Biochemist: The target is the ribosomal subunit interface protein from Microvirga: MTLTRKPPIAVQSSTVELGTALPEYARTRVQQVAGKYFGDLSGAAVYFSREGASYRCTVNMQMGSLRIVTGEAVGPDCHRAFDGALGKAAKQLRRLKRALRDDKPFKLDKDALLREGLRGT

The starting antibody Fv, numbered sequentially along each chain: VH: QVQLVQSGAEVAKPGTSVKLSCKASGYTSTDSNSQWVKQRPGQGLEWIGTILLGYNKAGYAQKFQGKATLTADKSSKTVYMHLSSLASEDSAVYYCAREMFINGQISEYWGQGTSVTVSS VL: DIVMTQSHLSMSTSLGDPVSITCKASQDEDDIIAWYQQKPGQSPRRLIYSTSLRDIGVPDRFTGSGAGTDFTFTISSVQAEDLAVYYCQQQNIVRITFGGGTKLEIK

The two are predicted to dock like this:
């Protein structure tokens, strides 16, 4: 039996030194949020940058083949900027989960309609 | 190296339908979504809908409910858009785009567009 | 549906000058605006995603910013190849809406 490897979660910065604790915290939290909503993280990227006296963080996540979700926040330190960005990404995942649940799987009978149209030609 | 190749120009009579295609090459994953966009001559971009290939589910702008239908063939990496009950206002260029995560980076690719002309 | 409004249909500028194009959302977004460039006769190209992140290969002169309902796309030094129509796009997770477009003309 082969264990499934976890998808890569990139943690990057342009002007900020992150150390080792914050990237590991970020990877853990991204995995937790992904597991809460869909459980099939295909990949994620976390970007940090300096913005004046503040810090900006952007979190991008893709669950399976779903649309990539993004959260972005500015905070007084990288940890708070990350928590804010992740919260916004989680909000988008919750919205997507709700939208998929509230709309019944739409399997249109339109292949039959298309075949009927092609048949008339 | 990802390319999206759309099917050729269409000329159709009012009241008929057409099926447009958009095939991806240079990428093997089904982990993507595809948006479809309409542009009439001299006009702006209108979002038609987006299909989530892994879920085989699509969402549409209100204006295109009942007009457009998005489907996917994951094995051929092709997305299709069916336009029904064609009218003169459906004459436009139709684009497909595909969003995907490659090496931790978001990328978006566009097809070349397919011209649809509805004429009597 | 969200309405995205670009108040200027066209703008004229000179080579080397900065230019800013604005976009206003009818409802508050969580800062998930994209900016697209469409050159004459070409398919659209995304330049900015997530409000402020440049797509791969996009020159540094292109920037995006904004918060709440007000968003701005800036070209710090306009070049001849920047002649295009620029569209903002709000990306709600299940629905996408383009602005009406702003044509950038070079004097």

Structural biologist: Every structure and binding change here is a computational prediction, not an observation.

Biochemist: VH Y55, in CDR-H2, rests against target L66 and L100. What does Y55I do to the strength of the complex?

Structural biologist: Nothing notable is predicted, so the starting design stays. Isoleucine reaches both leucines, suggesting that a hydrophobic side chain is enough in this pose.

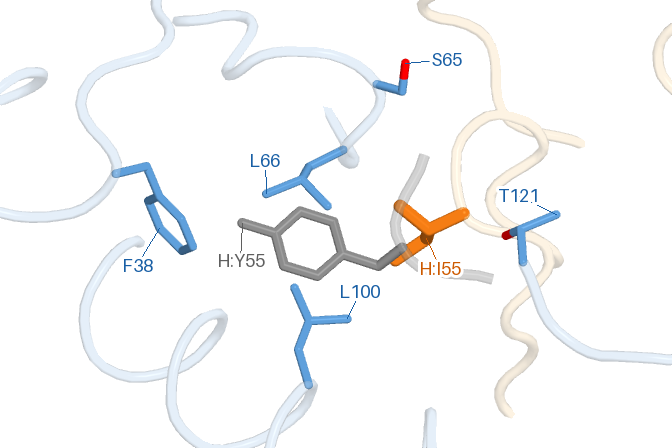
VH Y55I near target L66 and L100, with the old side chain gray, the new one orange and target residues blue. In every panel, a dashed line is a polar contact in that particular model; the description keeps to bonds found in a majority of the models.

Biochemist: VH S32, in CDR-H1, grazes target Q62 and S65. Briefly, S32A and binding?

Structural biologist: It impairs predicted binding and is dropped. Alanine only skims target S65 through I68, while VH K57 and A58 gain contacts elsewhere. The hydroxyl may matter, but the contacts don't explain the loss.

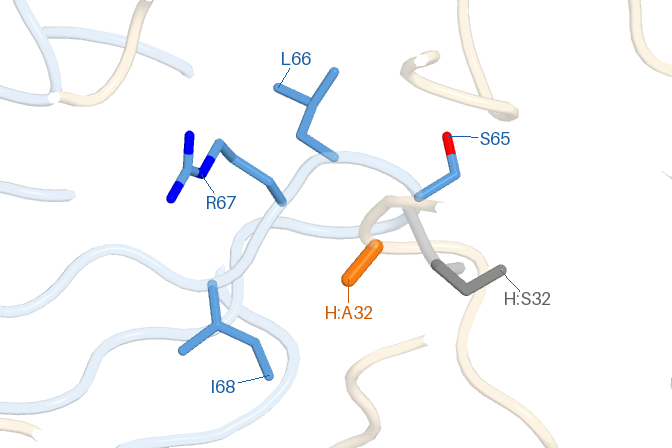
VH S32A beside target S65, L66, R67 and I68.

Biochemist: VH E99, in CDR-H3, lies against target I68, and VL I32, in CDR-L1, against target T70. Does VH E99N + VL I32N make the antibody bind better?

Structural biologist: No, predicted binding is far worse, with no reliable placement on the target. Shortening one side chain and making the other polar could each cost packing, so neither can be singled out. Both are discarded.

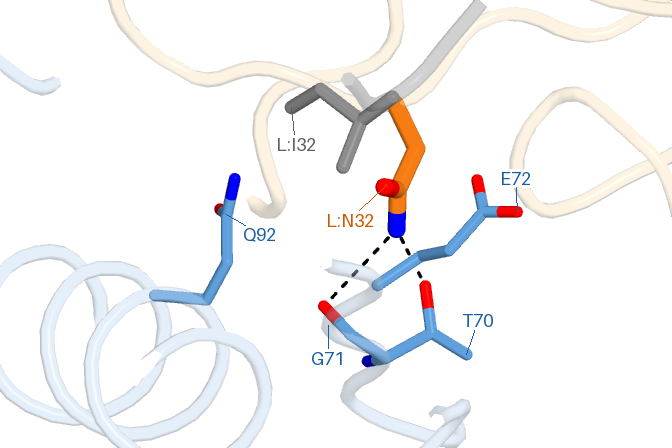
VL I32N with target T70, G71, E72 and Q92.

Biochemist: VH L52, in CDR-H2, meets target L66 and R67, which VL N92 in CDR-L3 also brushes, along with target R95. What does VH L52N + VL N92L do to the complex?

Structural biologist: It greatly weakens it in the model, and the binding position becomes uncertain. A polar amide may suit target L66 poorly, though the changes aren't separated. We keep the starting design.

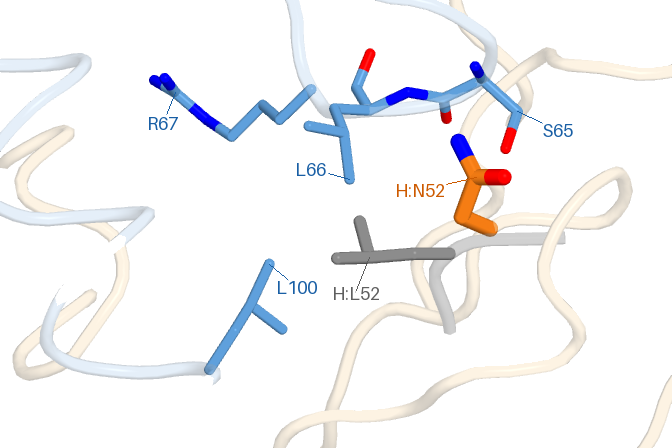
VH L52N near target S65, L66, R67 and L100.

Biochemist: Next to VL N92, with its faint contacts, VL I93 presses on target R67, V69, R95 and L96. VL N92Y + I93S and binding?

Structural biologist: Predicted binding improves, making this the best design so far. The tyrosine lies against target R95, while the serine has no lasting contact. The antibody shifts: VH N33 hydrogen-bonds to the target L66 backbone, VH D31 reaches target S42, and VL I32 trades target T70 for Q92. The new seating may explain the gain, but neither change alone can be credited.

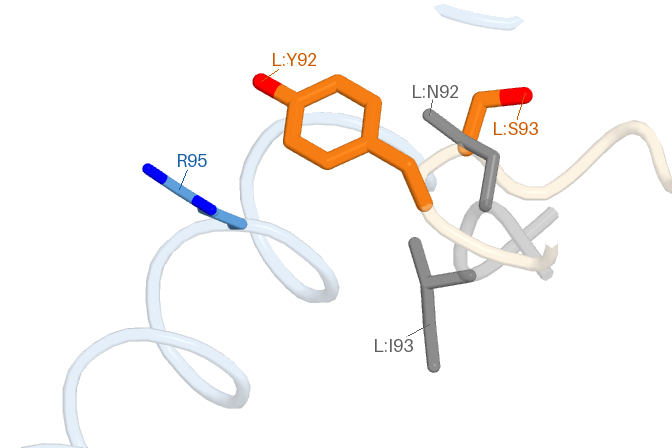
VL N92Y + I93S beside target R95.

Biochemist: With VL Y92 now against target R95, does Y92D improve binding?

Structural biologist: No, predicted binding stays about the same, and tyrosine is retained. Aspartate hardly reaches the arginine despite their opposite charges. The ring's packing therefore seems dispensable here.

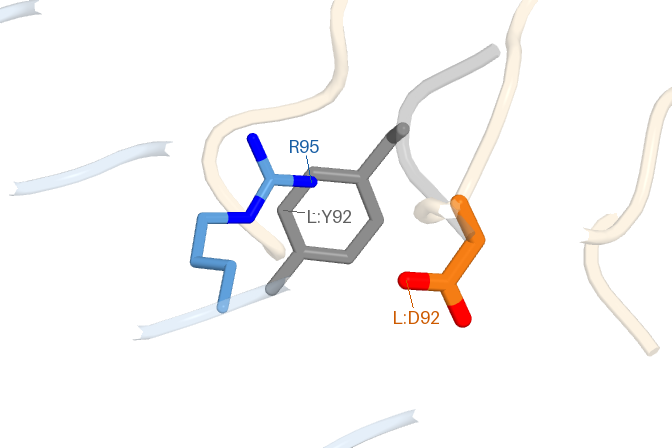
VL Y92D beside target R95.

Biochemist: VH E99 now both contacts target I68 and hydrogen-bonds to its backbone. What does E99Q do to the strength of the complex?

Structural biologist: It is predicted to weaken it sharply, leaving no trustworthy pose, so glutamate stays. Glutamine is nearly the same size, which points to the carboxylate, perhaps as a better hydrogen-bond acceptor. That would also fit the earlier mutant containing E99N.

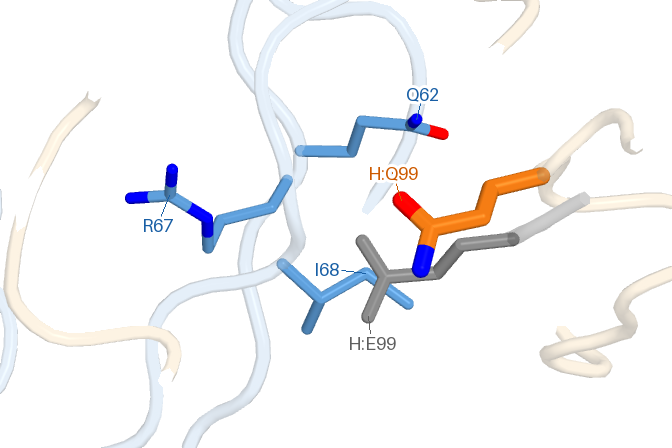
VH E99Q with target Q62, R67 and I68.

Biochemist: VH A58, in CDR-H2, just reaches target F106, and VH I106, in CDR-H3, sits on target N60 and I68. How about VH A58Y + I106L?

Structural biologist: The pair severely impairs predicted binding and is rejected. The model can't settle on a placement. Tyrosine might crowd the interface, or leucine might fit less well than isoleucine; this mutant can't distinguish the two.

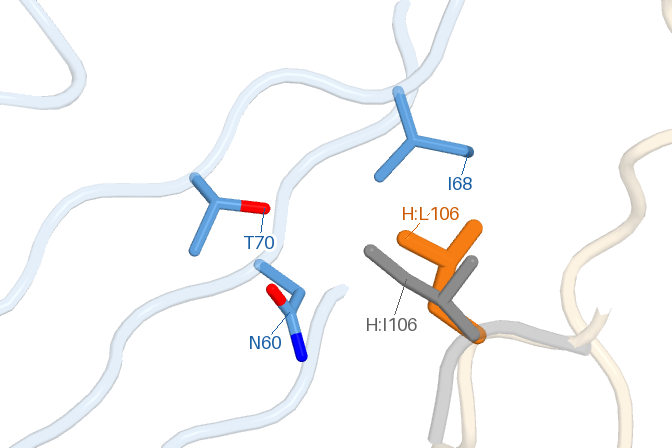
VH I106L with target N60, I68 and T70.

Biochemist: VH L52 still leans on target L66. Does L52I make the antibody bind better?

Structural biologist: No, it is expected to bind far worse, again without a dependable pose. Isoleucine is just as hydrophobic but branches nearer the backbone, so shape probably matters. Leucine stays.

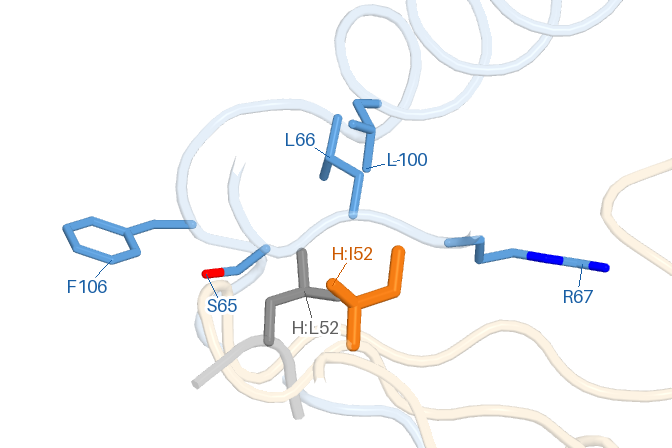
VH L52I among target S65, L66, R67, L100 and F106.

Biochemist: VL V94, in CDR-L3, touches target A99 and F106. What does V94L do to the complex?

Structural biologist: It strengthens it greatly in the prediction, and joins VL N92Y + I93S in the best design so far. Leucine contacts target R67, L100 and F106, so its extra reach probably fills a largely hydrophobic hollow between the target's loop and helices. VL Y92 now meets target A99, VL S93 hydrogen-bonds to target D103, and the VH S32 backbone bonds to target S65, although VH L52 leaves target L66.

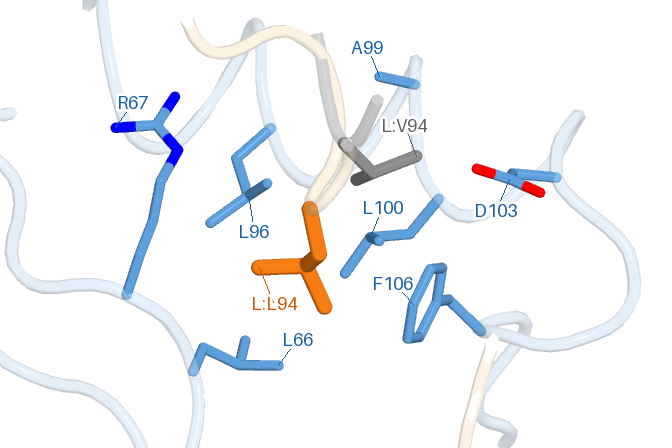
VL V94L among target R67, A99, L100, D103 and F106.

Biochemist: Besides that bond to target D103, VL S93 hydrogen-bonds through its backbone to target R67. S93R and binding?

Structural biologist: It impairs predicted binding, so serine remains. Arginine forms salt bridges with target D102 and D103, but serine's hydrogen bonds go, as does the one from VH S32, and VH Y55 slips off target G64 and S65. The charge pairs apparently don't repay the loosened hold on that loop.

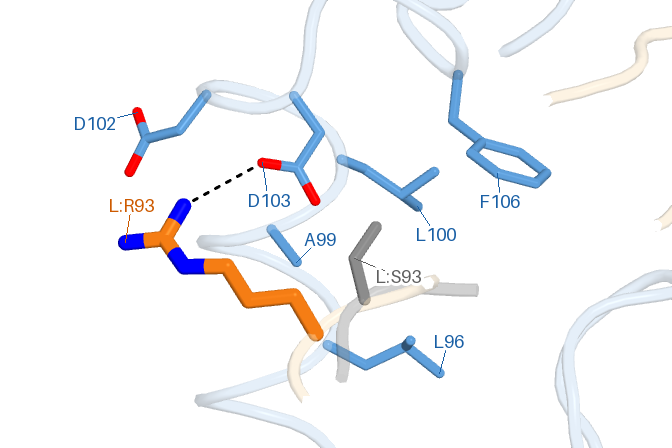
VL S93R with target A99, D102 and D103.

Biochemist: VH M100, in CDR-H3, has only a glancing contact with target I68. Does M100E improve binding?

Structural biologist: No, predicted binding is far worse, and methionine is kept. Glutamate holds no stable target contact, the antibody moves, and VH S32 and N33 lose hydrogen bonds to target S65 and L66. Methionine may support the binding loops in a way that a charged side chain cannot.

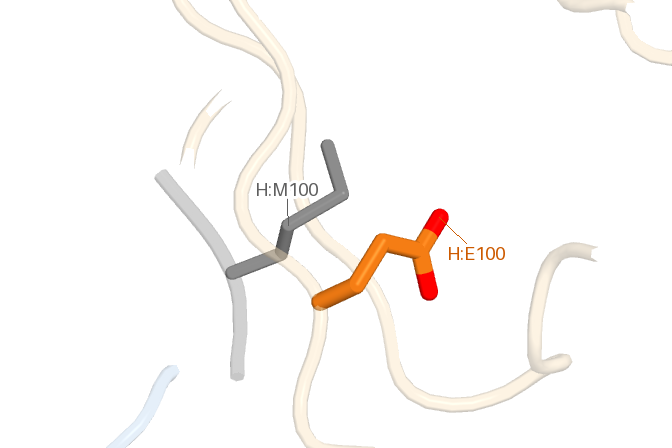
VH M100E, with no target residue close enough to be drawn.

Biochemist: VH L53, in CDR-H2, skims target S65. What does L53V do to the strength of the complex?

Structural biologist: It weakens it substantially in the model and is set aside. Valine skims the same serine, but the pose changes, VH S32 loses its hydrogen bond, and VH L52 comes off target S65 and F106. The effect looks indirect, perhaps through the shape of CDR-H2.

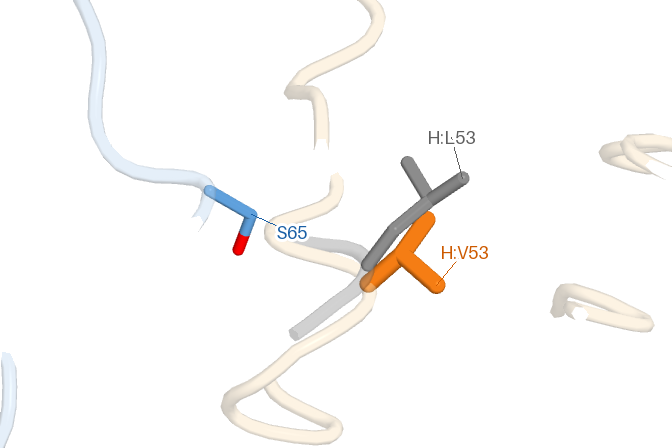
VH L53V beside target S65.

Biochemist: VH G104, in CDR-H3, lightly contacts target A10, Q12 and A45. G104Y and binding?

Structural biologist: It heavily impairs predicted binding, so glycine stays. Tyrosine lies on target P8 and A10 and hydrogen-bonds to the target P7 backbone. However, the VH S32 bond disappears again, and VH Y55 leaves target S65 and L108. Making room for the ring may disturb the rest of the interface.

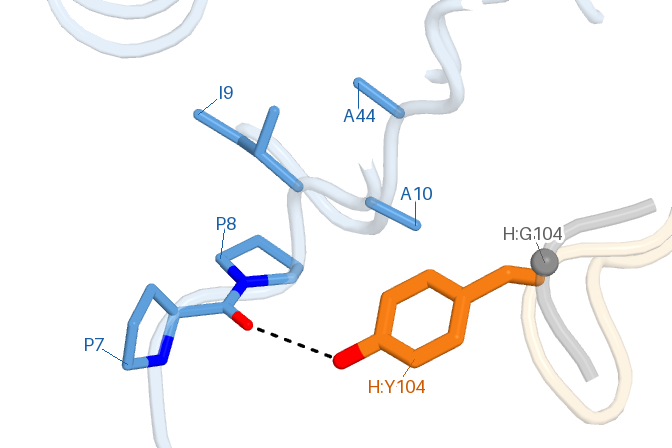
VH G104Y with target P7, P8, I9, A10 and A44.

Biochemist: Which design comes out best overall?

Structural biologist: The one carrying VL N92Y + I93S + V94L, predicted to bind far better than the start: VH: QVQLVQSGAEVAKPGTSVKLSCKASGYTSTDSNSQWVKQRPGQGLEWIGTILLGYNKAGYAQKFQGKATLTADKSSKTVYMHLSSLASEDSAVYYCAREMFINGQISEYWGQGTSVTVSS VL: DIVMTQSHLSMSTSLGDPVSITCKASQDEDDIIAWYQQKPGQSPRRLIYSTSLRDIGVPDRFTGSGAGTDFTFTISSVQAEDLAVYYCQQQYSLRITFGGGTKLEIK

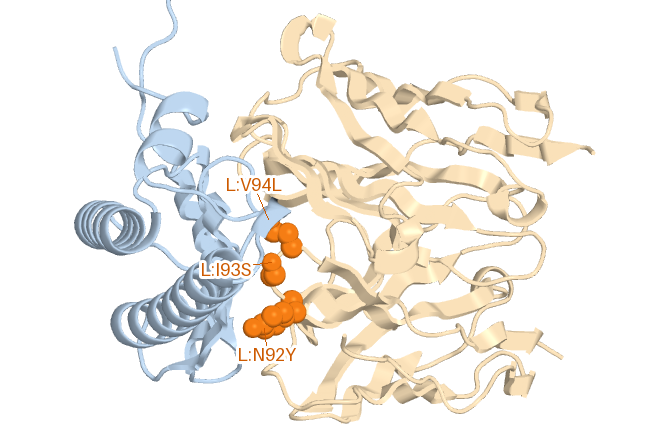
The whole final complex, with the target pale blue, the antibody pale orange and the side chains that differ from the start as orange spheres.

Biochemist: So what does this target want from a binder?

Structural biologist: The predictions favor a close hold on the target loop from G64 to I68. VH S32, N33 and G54 hydrogen-bond to it, VH L52 and Y55 lie against it, and VH F101 and I106 cover target I68 and the neighboring strands. They favor glutamate at VH 99 and leucine specifically at VH 52.

On the helical side, they favor leucine at VL 94 against target L100 and F106, and a small polar serine at VL 93 beside target D103. VL D30 and R95 add salt bridges to target K91 and D103, respectively. VL 92 and VH 55 tolerated substitution, though only before V94L.

The predictions argue against removing the charge at VH 99 or the hydroxyl at VH 32, branching near the backbone at VH 52 or 53, an acid at VH 100, and bulk at VL 93 or VH 104. Even lightly touching residues can matter, and added contacts seem a poor trade when the hold around target S65 is lost.